# A minibinder for a bacterial Roadblock/LAMTOR2 domain-containing protein

The target was a bacterial Roadblock/LAMTOR2 domain-containing protein.

Target sequence: MKKELEPLIQLDEIYGVIAASTDGIIIESATRKEIDEETAAALTARISKEVADKTGIKKNVLSIIKGENGYLIFTIKKDFVLGIIGGNDVNLGEVKQALRKVADRIQGILSG

Starting minibinder: NKKTKITIEVELEDDDDDDDDGGASASFEFEVGEDVDVEEVLIAGIIQLVLVAALKKNPKDKKLQDEAKKQAQKFKEAFLKANQ

In silico complex, binder last:
């Protein structure tokens, strides 16, 4: 599982990558800087559940949050969320593309 | 005095890109004061953006219209509470 995160963690300005269950349990993570993995996993998992509950949309939701210190970007899949924490200069096109590919690989592993 | 700008964008992605209908997206930005706990604001905002993006795909859906109106009110409440 950890090698599946390599295409993301290798991108410029990516500080951490987290795959978590919708209950907020970290499945796998990779970091280049110290990040609060548990808080990020809990927040994105909670968002996934609230979105599903309030909208009926349970997968294929990409959220991009830009704050003062960088980005939190995550995608919601059926049984997990995959997210990154990165700096202000991340390449959004590269990150979106890599998130989709890595999330599809993880979904295949978890379904298999 | 200082305020932090937060931007949220949401994209609804299709499983199949062949149709080139892509996903629908929505975004907004807002400012909060320093040291504001934004968790509830972020959650409410993302839910609203998902509903707005879904309405772009189905603009005449009355249920989505009603849910988006309710969620806009919930976001306003969360935002005001966070900025007390």
């Amino acid at each position: 599982m950890k090698k599946e995160l390599e295409p993301l963690i290798q991108l410029d300005e990516i500080y951490g990558v987290i795959a978590a269950s919708t209950d907020g349990i970290i499945i796998e993570s990779a970091t280049r800087k110290e990040i609060d993995e548990e808080t990020a996993a809990a927040l994105t998992a909670r968002i996934s559940k609230e979105v599903a509950d309030k909208t009926g949309i349970k997968k294929n939701v990409l959220s991009i949050i830009k704050g003062e210190n960088g980005y939190l970007i995550f995608t919601i899949k059926k049984d997990f969320v995959l997210g990154i924490i990165g700096g202000n200069d991340v390449n959004l096109g590269e990150v979106k593309q890599a998130l989709r590919k890595v999330a599809d690989r993880i979904q295949g592993i978890l379904s298999g | 005095n200082k305020k932090t700008k937060i931007t949220i964008e949401v994209e609804l992605e299709d499983d199949d890109d062949d149709d080139d209908d892509g996903g629908a997206s929505a975004s907004f930005e807002f400012e909060v004061g320093e040291d504001v706990d934004v968790e509830e604001v972020l959650i409410a905002g993302i839910i609203q953006l998902v509903l707005v993006a879904a309405l772009k795909k189905n603009p005449k859906d009355k249920k989505l219209q009603d849910e988006a109106k309710k969620q806009a009110q919930k976001f306003k409440e969360a935002f005001l509470k966070a900025n007390q």

All structures and outcomes here were predicted by computer, and none was tested experimentally.

## The paired strands

The starting design served as the first template, the best design so far. The first mutant changed the binder's Glu9 to Ile, Glu13 to Met, Asp17 to Glu and Ala54 to Pro. Glu9 and Glu13, in its first strand, had made backbone hydrogen bonds and side-chain contacts with the target's Ile64 and Asn60, respectively; the others had contributed little. The mutant was expected to bind about as well as the template, which was retained. Both backbone bonds survived, as strand pairing requires no particular side chain.

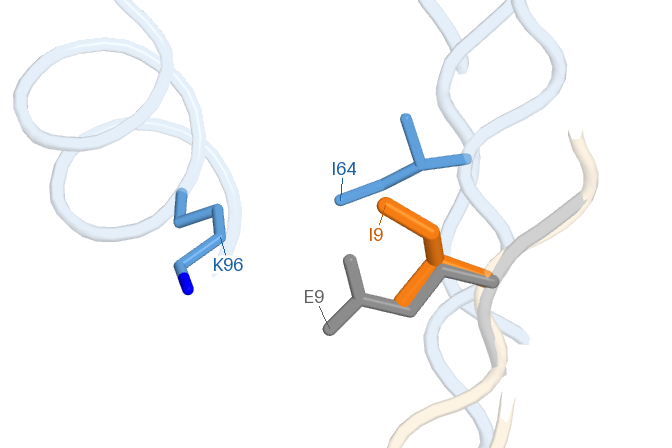
Glu9 to Ile near the target's Ile64 and Lys96, with the old side chain gray, the new one orange and target residues blue. The close-ups each come from a single predicted structure, whose polar contacts are dashed; the text follows the consensus of the predictions, so the two can differ.

The next mutant combined Asp15 to Asn, Ile43 to Thr, Ile46 to Met and Glu67 to Gln. Loop residue Asp15 had formed a salt bridge with the target's Lys59. In the first helix, Ile43 had met the target's Leu43, Arg46 and Glu50, and Ile46 its Ile47, Ile65 and Phe74. Predicted binding was essentially unchanged. The bridge vanished, but Met46 reached the target's Val51 and Ser63, and Gln67 bonded to its Lys54 backbone, perhaps in compensation.

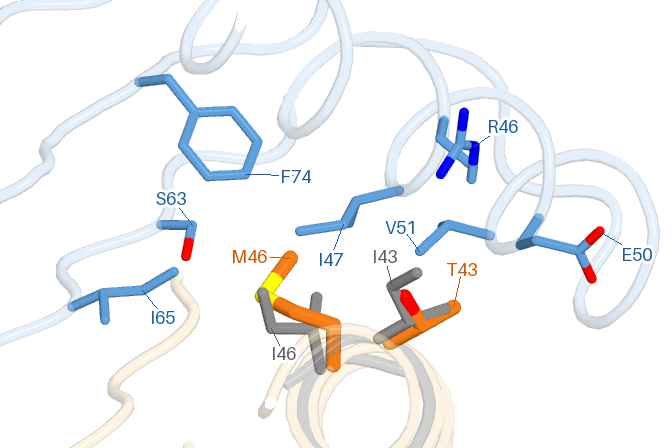
Ile46 to Met and Ile43 to Thr, with the target's Arg46, Ile47, Glu50, Ile65 and Phe74.

Thr7 to Trp, Val10 to Phe, Glu11 to Thr and Glu40 to Arg came next. Thr7 had paired with the target's Lys66 and Val10 had grazed its strand, while Glu11 and Glu40 had formed salt bridges with its Lys96 and Arg46. A much weaker binder was expected. Both residues lost their bridges, and Phe10 pressed against the target's Val61 and Ser63. Crowding and lost charge pairing were both plausible causes.

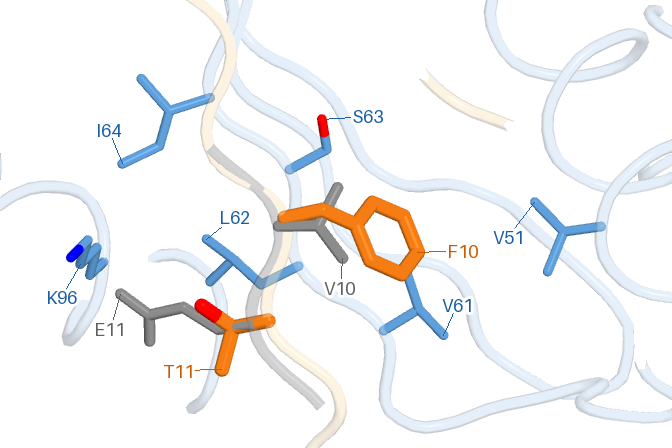
Glu11 to Thr and Val10 to Phe beside the target's Val61, Leu62, Ser63 and Lys96.

## The face of the first helix

Another mutant changed Glu9 to Ile, Glu13 to Gln, Glu40 to Asp and Val50 to Leu. The glutamates had engaged the target's Ile64, Asn60 and Arg46, and Val50 had nestled among its Val51, Thr55 and Ile57. This was expected to be a weaker binder. Asp40 kept the salt bridge, but Leu50 exchanged Thr55 and Ile57 for the target's Val61, suggesting that the longer side chain fitted less well.

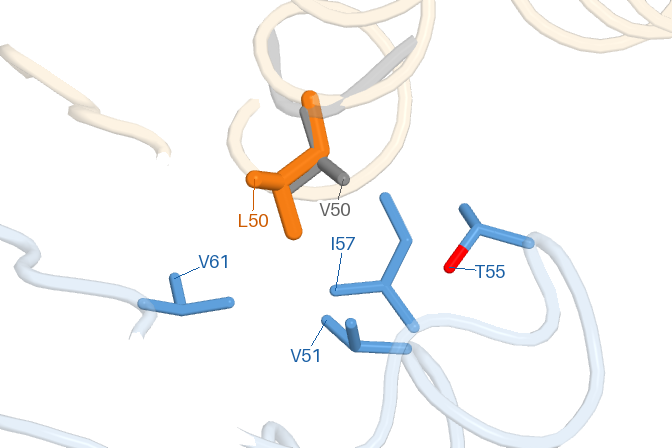
Val50 to Leu among the target's Val51, Thr55, Ile57 and Val61.

Lys5 to Tyr, Glu9 to Leu, Glu39 to Lys and Leu42 to Phe followed. Glu9 had lain against the target's Ile64 and Glu39 had bridged to its Arg46, while the others made only glancing contact. Again a weaker binder was expected. Phe42 reached the target's Ile65, but the bridge disappeared and the binder's Ile43 and Ile47 lost contacts, possibly because the ring displaced the helix.

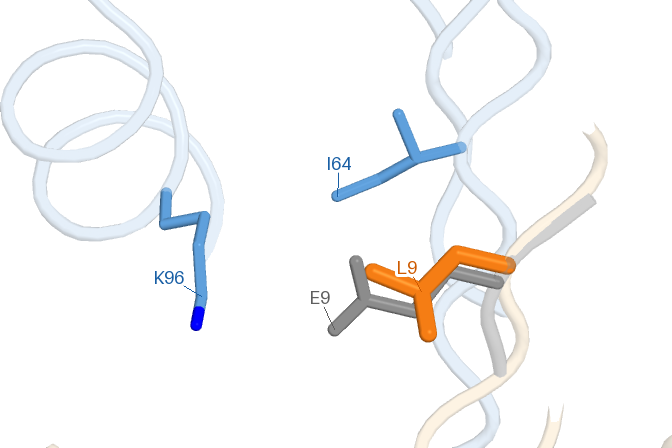
Glu9 to Leu, shown with the target's Ile64 and Lys96.

The next changes were Lys5 to Glu, Leu12 to Val, Glu39 to Lys and Ile46 to Ala. Leu12 had covered the target's Ile57 and Val61, Glu39 its Leu43 and Arg46, and Ile46 its hydrophobic patch around Ile65. The mutant was expected to be a comparable binder, and the starting design remained the template. Val12 held only the target's Ile57 and Ala46 only its Ile47, but the binder's Ile8 and Leu42 gained contacts. The Glu39 bridge appeared dispensable.

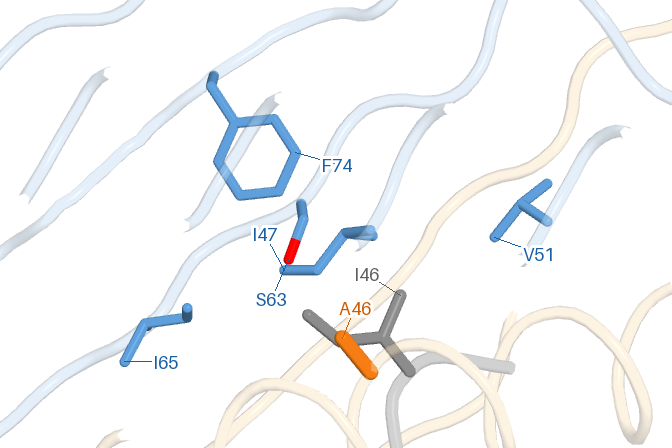
Ile46 to Ala near the target's Ile47, Ile65 and Phe74.

A further mutant carried Glu9 to Thr, Glu13 to Asp, Val36 to Ala and Ile46 to Val. The glutamates had rested on the target's Ile64 and Asn60, Ile46 had reached as far as its Phe74, and Val36 had no lasting contact. It was expected to be a stronger binder and became the template, with all four changes. Asp13 formed a salt bridge with the target's Arg100, while Val46 still met its Ile47 and Ile65. The new bridge and a compact fit may have helped, though no change was tested alone.

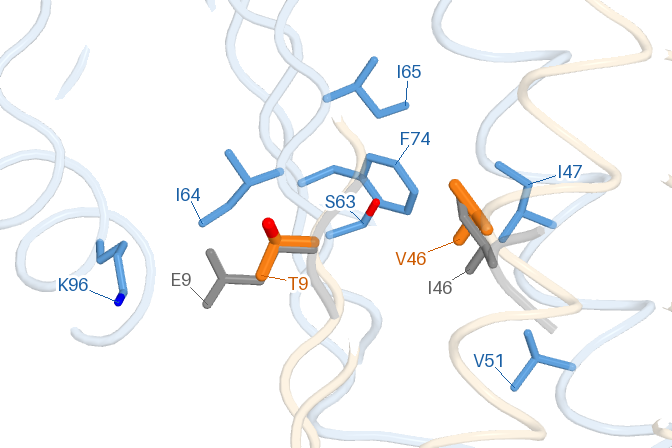
Ile46 to Val and Glu9 to Thr, with the target's Ile47, Ile64, Ile65 and Phe74.

## The helical rim and the strand's end

On this template, Ile6 to Tyr, Glu40 to Asp, Leu51 to Trp and Leu64 to Trp were combined. Ile6 had skimmed the target's strand and Glu40 had bridged to its Arg46. Both leucines, one from each binder helix, had touched its Thr55. The result was expected to be a weaker binder. Trp51 kept the leucine's partners, but Trp64 made no lasting contact, suggesting too little room for both rings.

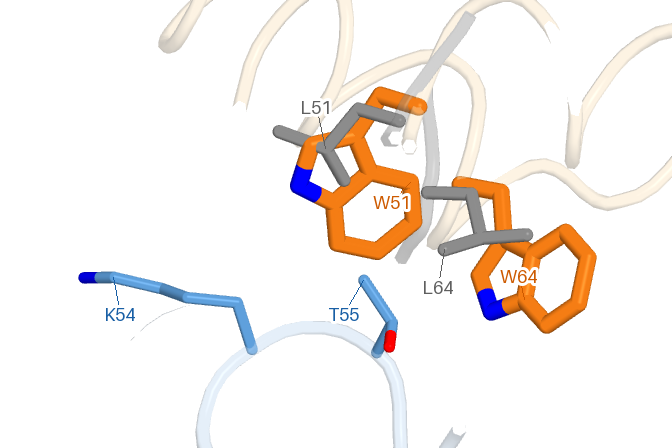
Leu51 to Trp and Leu64 to Trp beside the target's Lys54 and Thr55.

Next came Ile6 to Gln, Asp13 to Tyr, Glu40 to Asp and Ile47 to Leu. Ile6 had been marginal, Asp13 and Glu40 had bridged to the target's Arg100 and Arg46, and Ile47 had touched its Glu50. An equivalent binder was expected, so the template stayed. Tyr13 lay across the target's Asn60, Leu62 and Arg100 and hydrogen-bonded to its Thr75, perhaps making up for the lost bridge. Leu47 added the target's Val51 and Lys54.

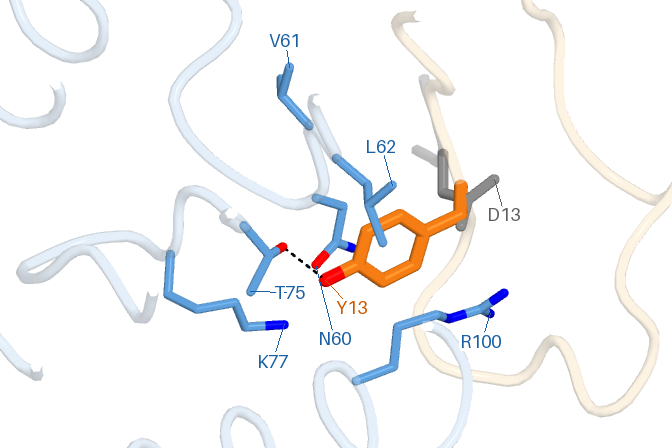
Asp13 to Tyr near the target's Asn60, Leu62, Thr75 and Arg100.

Val10 to Ile, Asp13 to Val, Val46 to Trp and Ile47 to His were then tried. Val10 had grazed the target's strand, Asp13 had paired with its Arg100, and the helix residues had met its Ile47, Ile65 and Glu50. This mutant was expected to be a much weaker binder. Trp46 reached the target's Ser63, Phe74 and Ile76, Ile10 met its Ser63, and Val13 lost the bridge. The extra contacts may have reflected overcrowding.

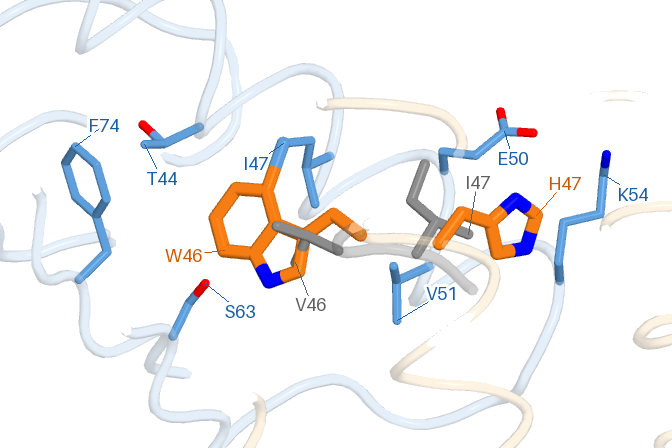
Val46 to Trp and Ile47 to His, with the target's Ile47, Lys54, Ser63 and Phe74.

Another mutant joined Val10 to Phe, Glu11 to Trp, Glu67 to Gln and Gln71 to Trp. Val10 had made slight contact, Glu11 had bridged to the target's Lys96, and the second-helix residues had lain near its Lys54. Here too a much weaker binder was expected. Trp11 lost the bridge, and Phe10 again pressed on the target's Val61 and Ser63. Every mutant enlarging Val10 fared poorly, hinting at a tight space, although other changes always accompanied it.

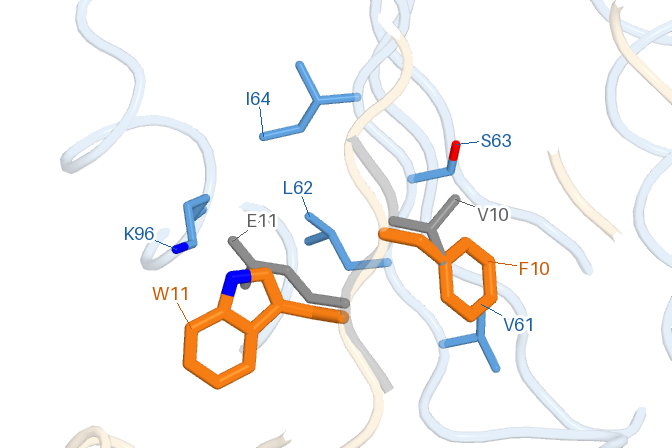
Glu11 to Trp and Val10 to Phe near the target's Val61, Leu62, Ser63 and Lys96.

Thr9 to Glu, Asp13 to Glu, Val46 to Ala and Val52 to Ala followed. Thr9 had paired with the target's Ile64, Asp13 with its Arg100, and Val46 had touched its Ile47 and Ile65; Val52 had no stable partner. A weaker binder was expected. Glu13 preserved the bridge and other bridges appeared, while Ala46 lost Ile65. Since Ala46 had been tolerated earlier, the contacts offered no clear explanation.

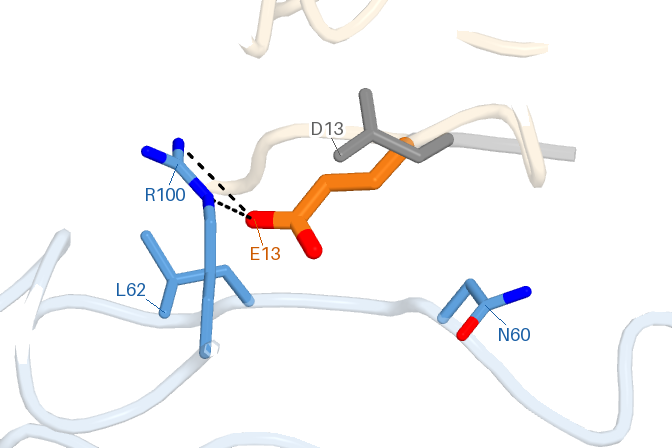
Asp13 to Glu beside the target's Asn60, Leu62 and Arg100.

## The strand and its charged surroundings

The next mutant changed Thr4 to Val, Thr9 to Ser, Asn58 to Lys and Gln71 to Asn. Thr4 had hydrogen-bonded to the target's Glu68 and Thr9 to its Ile64 backbone; the others had little or no contact. It was expected to be a stronger binder, and all four changes entered the template. Val4 rested against Glu68, Ser9 added a bond to the target's Ser63, and the binder's Glu11 gained a bridge to Arg100. A small polar residue at position 9 may have let the strands settle together.

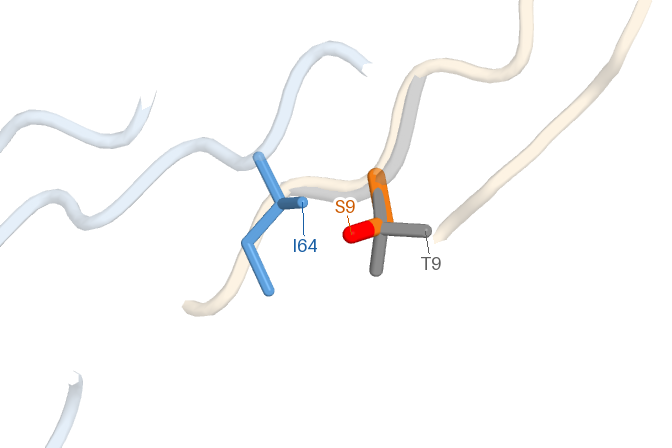
Thr9 to Ser beside the target's Ile64.

Leu12 to Asp, Leu42 to Val, Val50 to Pro and Lys74 to Arg were then combined. Leu12 had covered the target's Ile57 and Val61, Leu42 had grazed its Leu43, Val50 had touched its Val51, and Lys74 had bridged to its Glu50. The mutant was expected to be a far weaker binder. Asp12 abandoned the hydrophobic patch, and Arg74 kept the bridge but approached the target's like-charged Arg46. A charge replacing leucine and a proline within a helix were both likely liabilities.

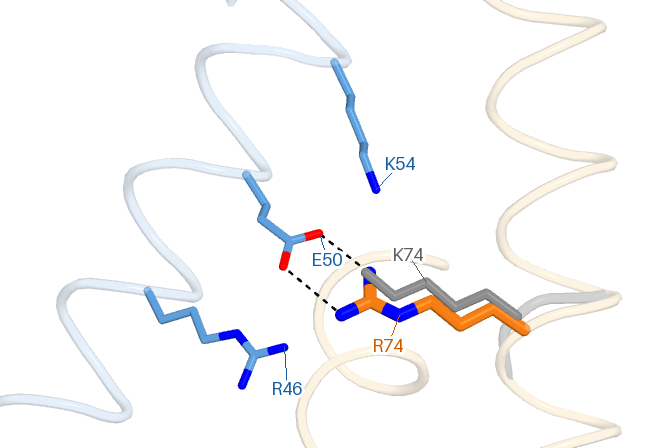
Lys74 to Arg near the target's Arg46, Glu50 and Lys54.

Another set comprised Glu11 to Gln, Glu39 to Leu, Ile43 to Phe and Leu64 to Ile. Glu11 had bridged to the target's Lys96 and Arg100, Glu39 had been peripheral, Ile43 had met its Leu43, Arg46 and Ile47, and Leu64 its Thr55. Predicted binding stayed level, and the template was kept. Gln11 lost the bridges, perhaps offset by Phe43 reaching the target's Glu50 and the binder's Glu67 bridging to Lys54.

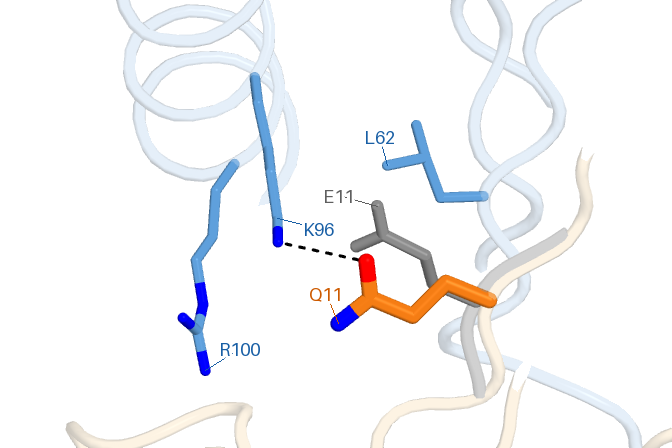
Glu11 to Gln with the target's Leu62, Lys96 and Arg100.

Val4 to Thr, Glu11 to Gln, Leu12 to Ala and Lys74 to Glu followed. These residues had engaged, respectively, the target's Glu68, its Lys96 and Arg100, its Ile57 and Val61, and its Glu50. This was expected to be a weaker binder. Gln11 hydrogen-bonded to Arg100 and Glu74 bridged to the target's Lys54, but Ala12 scarcely reached its hydrophobic partners. As Gln11 had been tolerated, shortening Leu12 was a likelier cause.

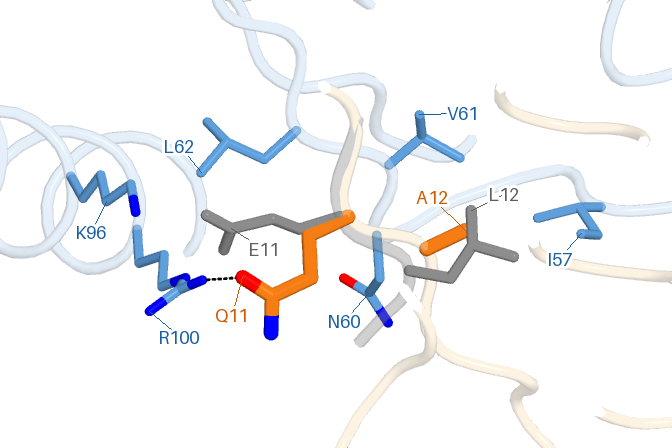
Glu11 to Gln and Leu12 to Ala near the target's Ile57, Val61, Lys96 and Arg100.

## The interface as a whole

The best design carried Thr4 to Val, Glu9 to Ser, Glu13 to Asp, Val36 to Ala, Ile46 to Val, Asn58 to Lys and Gln71 to Asn. It was expected to be a much stronger binder than the starting design, and its interface was modelled with confidence.

Final sequence: NKKVKITISVELDDDDDDDDDGGASASFEFEVGEDADVEEVLIAGVIQLVLVAALKKKPKDKKLQDEAKKNAQKFKEAFLKANQ

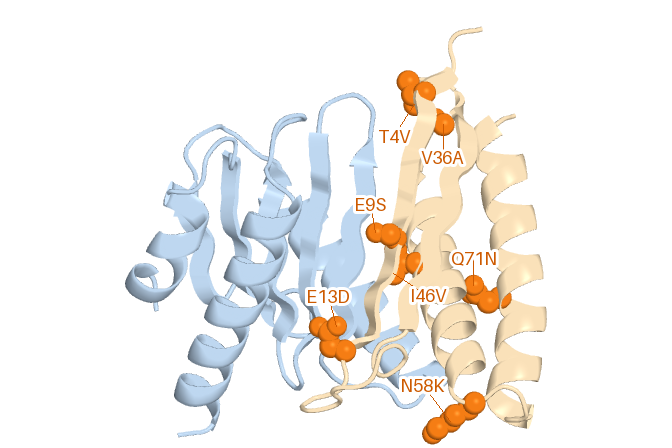
The final complex, with the target pale blue, the binder pale orange and side chains differing from the start as orange spheres.

The predictions favored a binder strand paired through positions 7, 9, 11 and 13 with the target's Lys66, Ile64, Leu62 and Asn60. They preferred a small polar residue at binder position 9, valine at 10, and a hydrophobic residue such as leucine at 12 to cover the target's Ile57 and Val61. Acids at 11, 13 and 15 complemented the target's Lys96, Arg100 and Lys59, although mutants with Gln11, Tyr13 or Asn15 held level.

In the first helix, the predictions favored aliphatic side chains at 43, 46, 47, 50 and 51, facing the target's helix from Leu43 to Thr55, with compact valines at 46 and 50. They disfavored mutants that enlarged Val10, put Asp or Ala at 12, placed Leu or Pro at 50, or introduced tryptophan at the interface. Because changes always came in groups, each of these preferences remained an inference.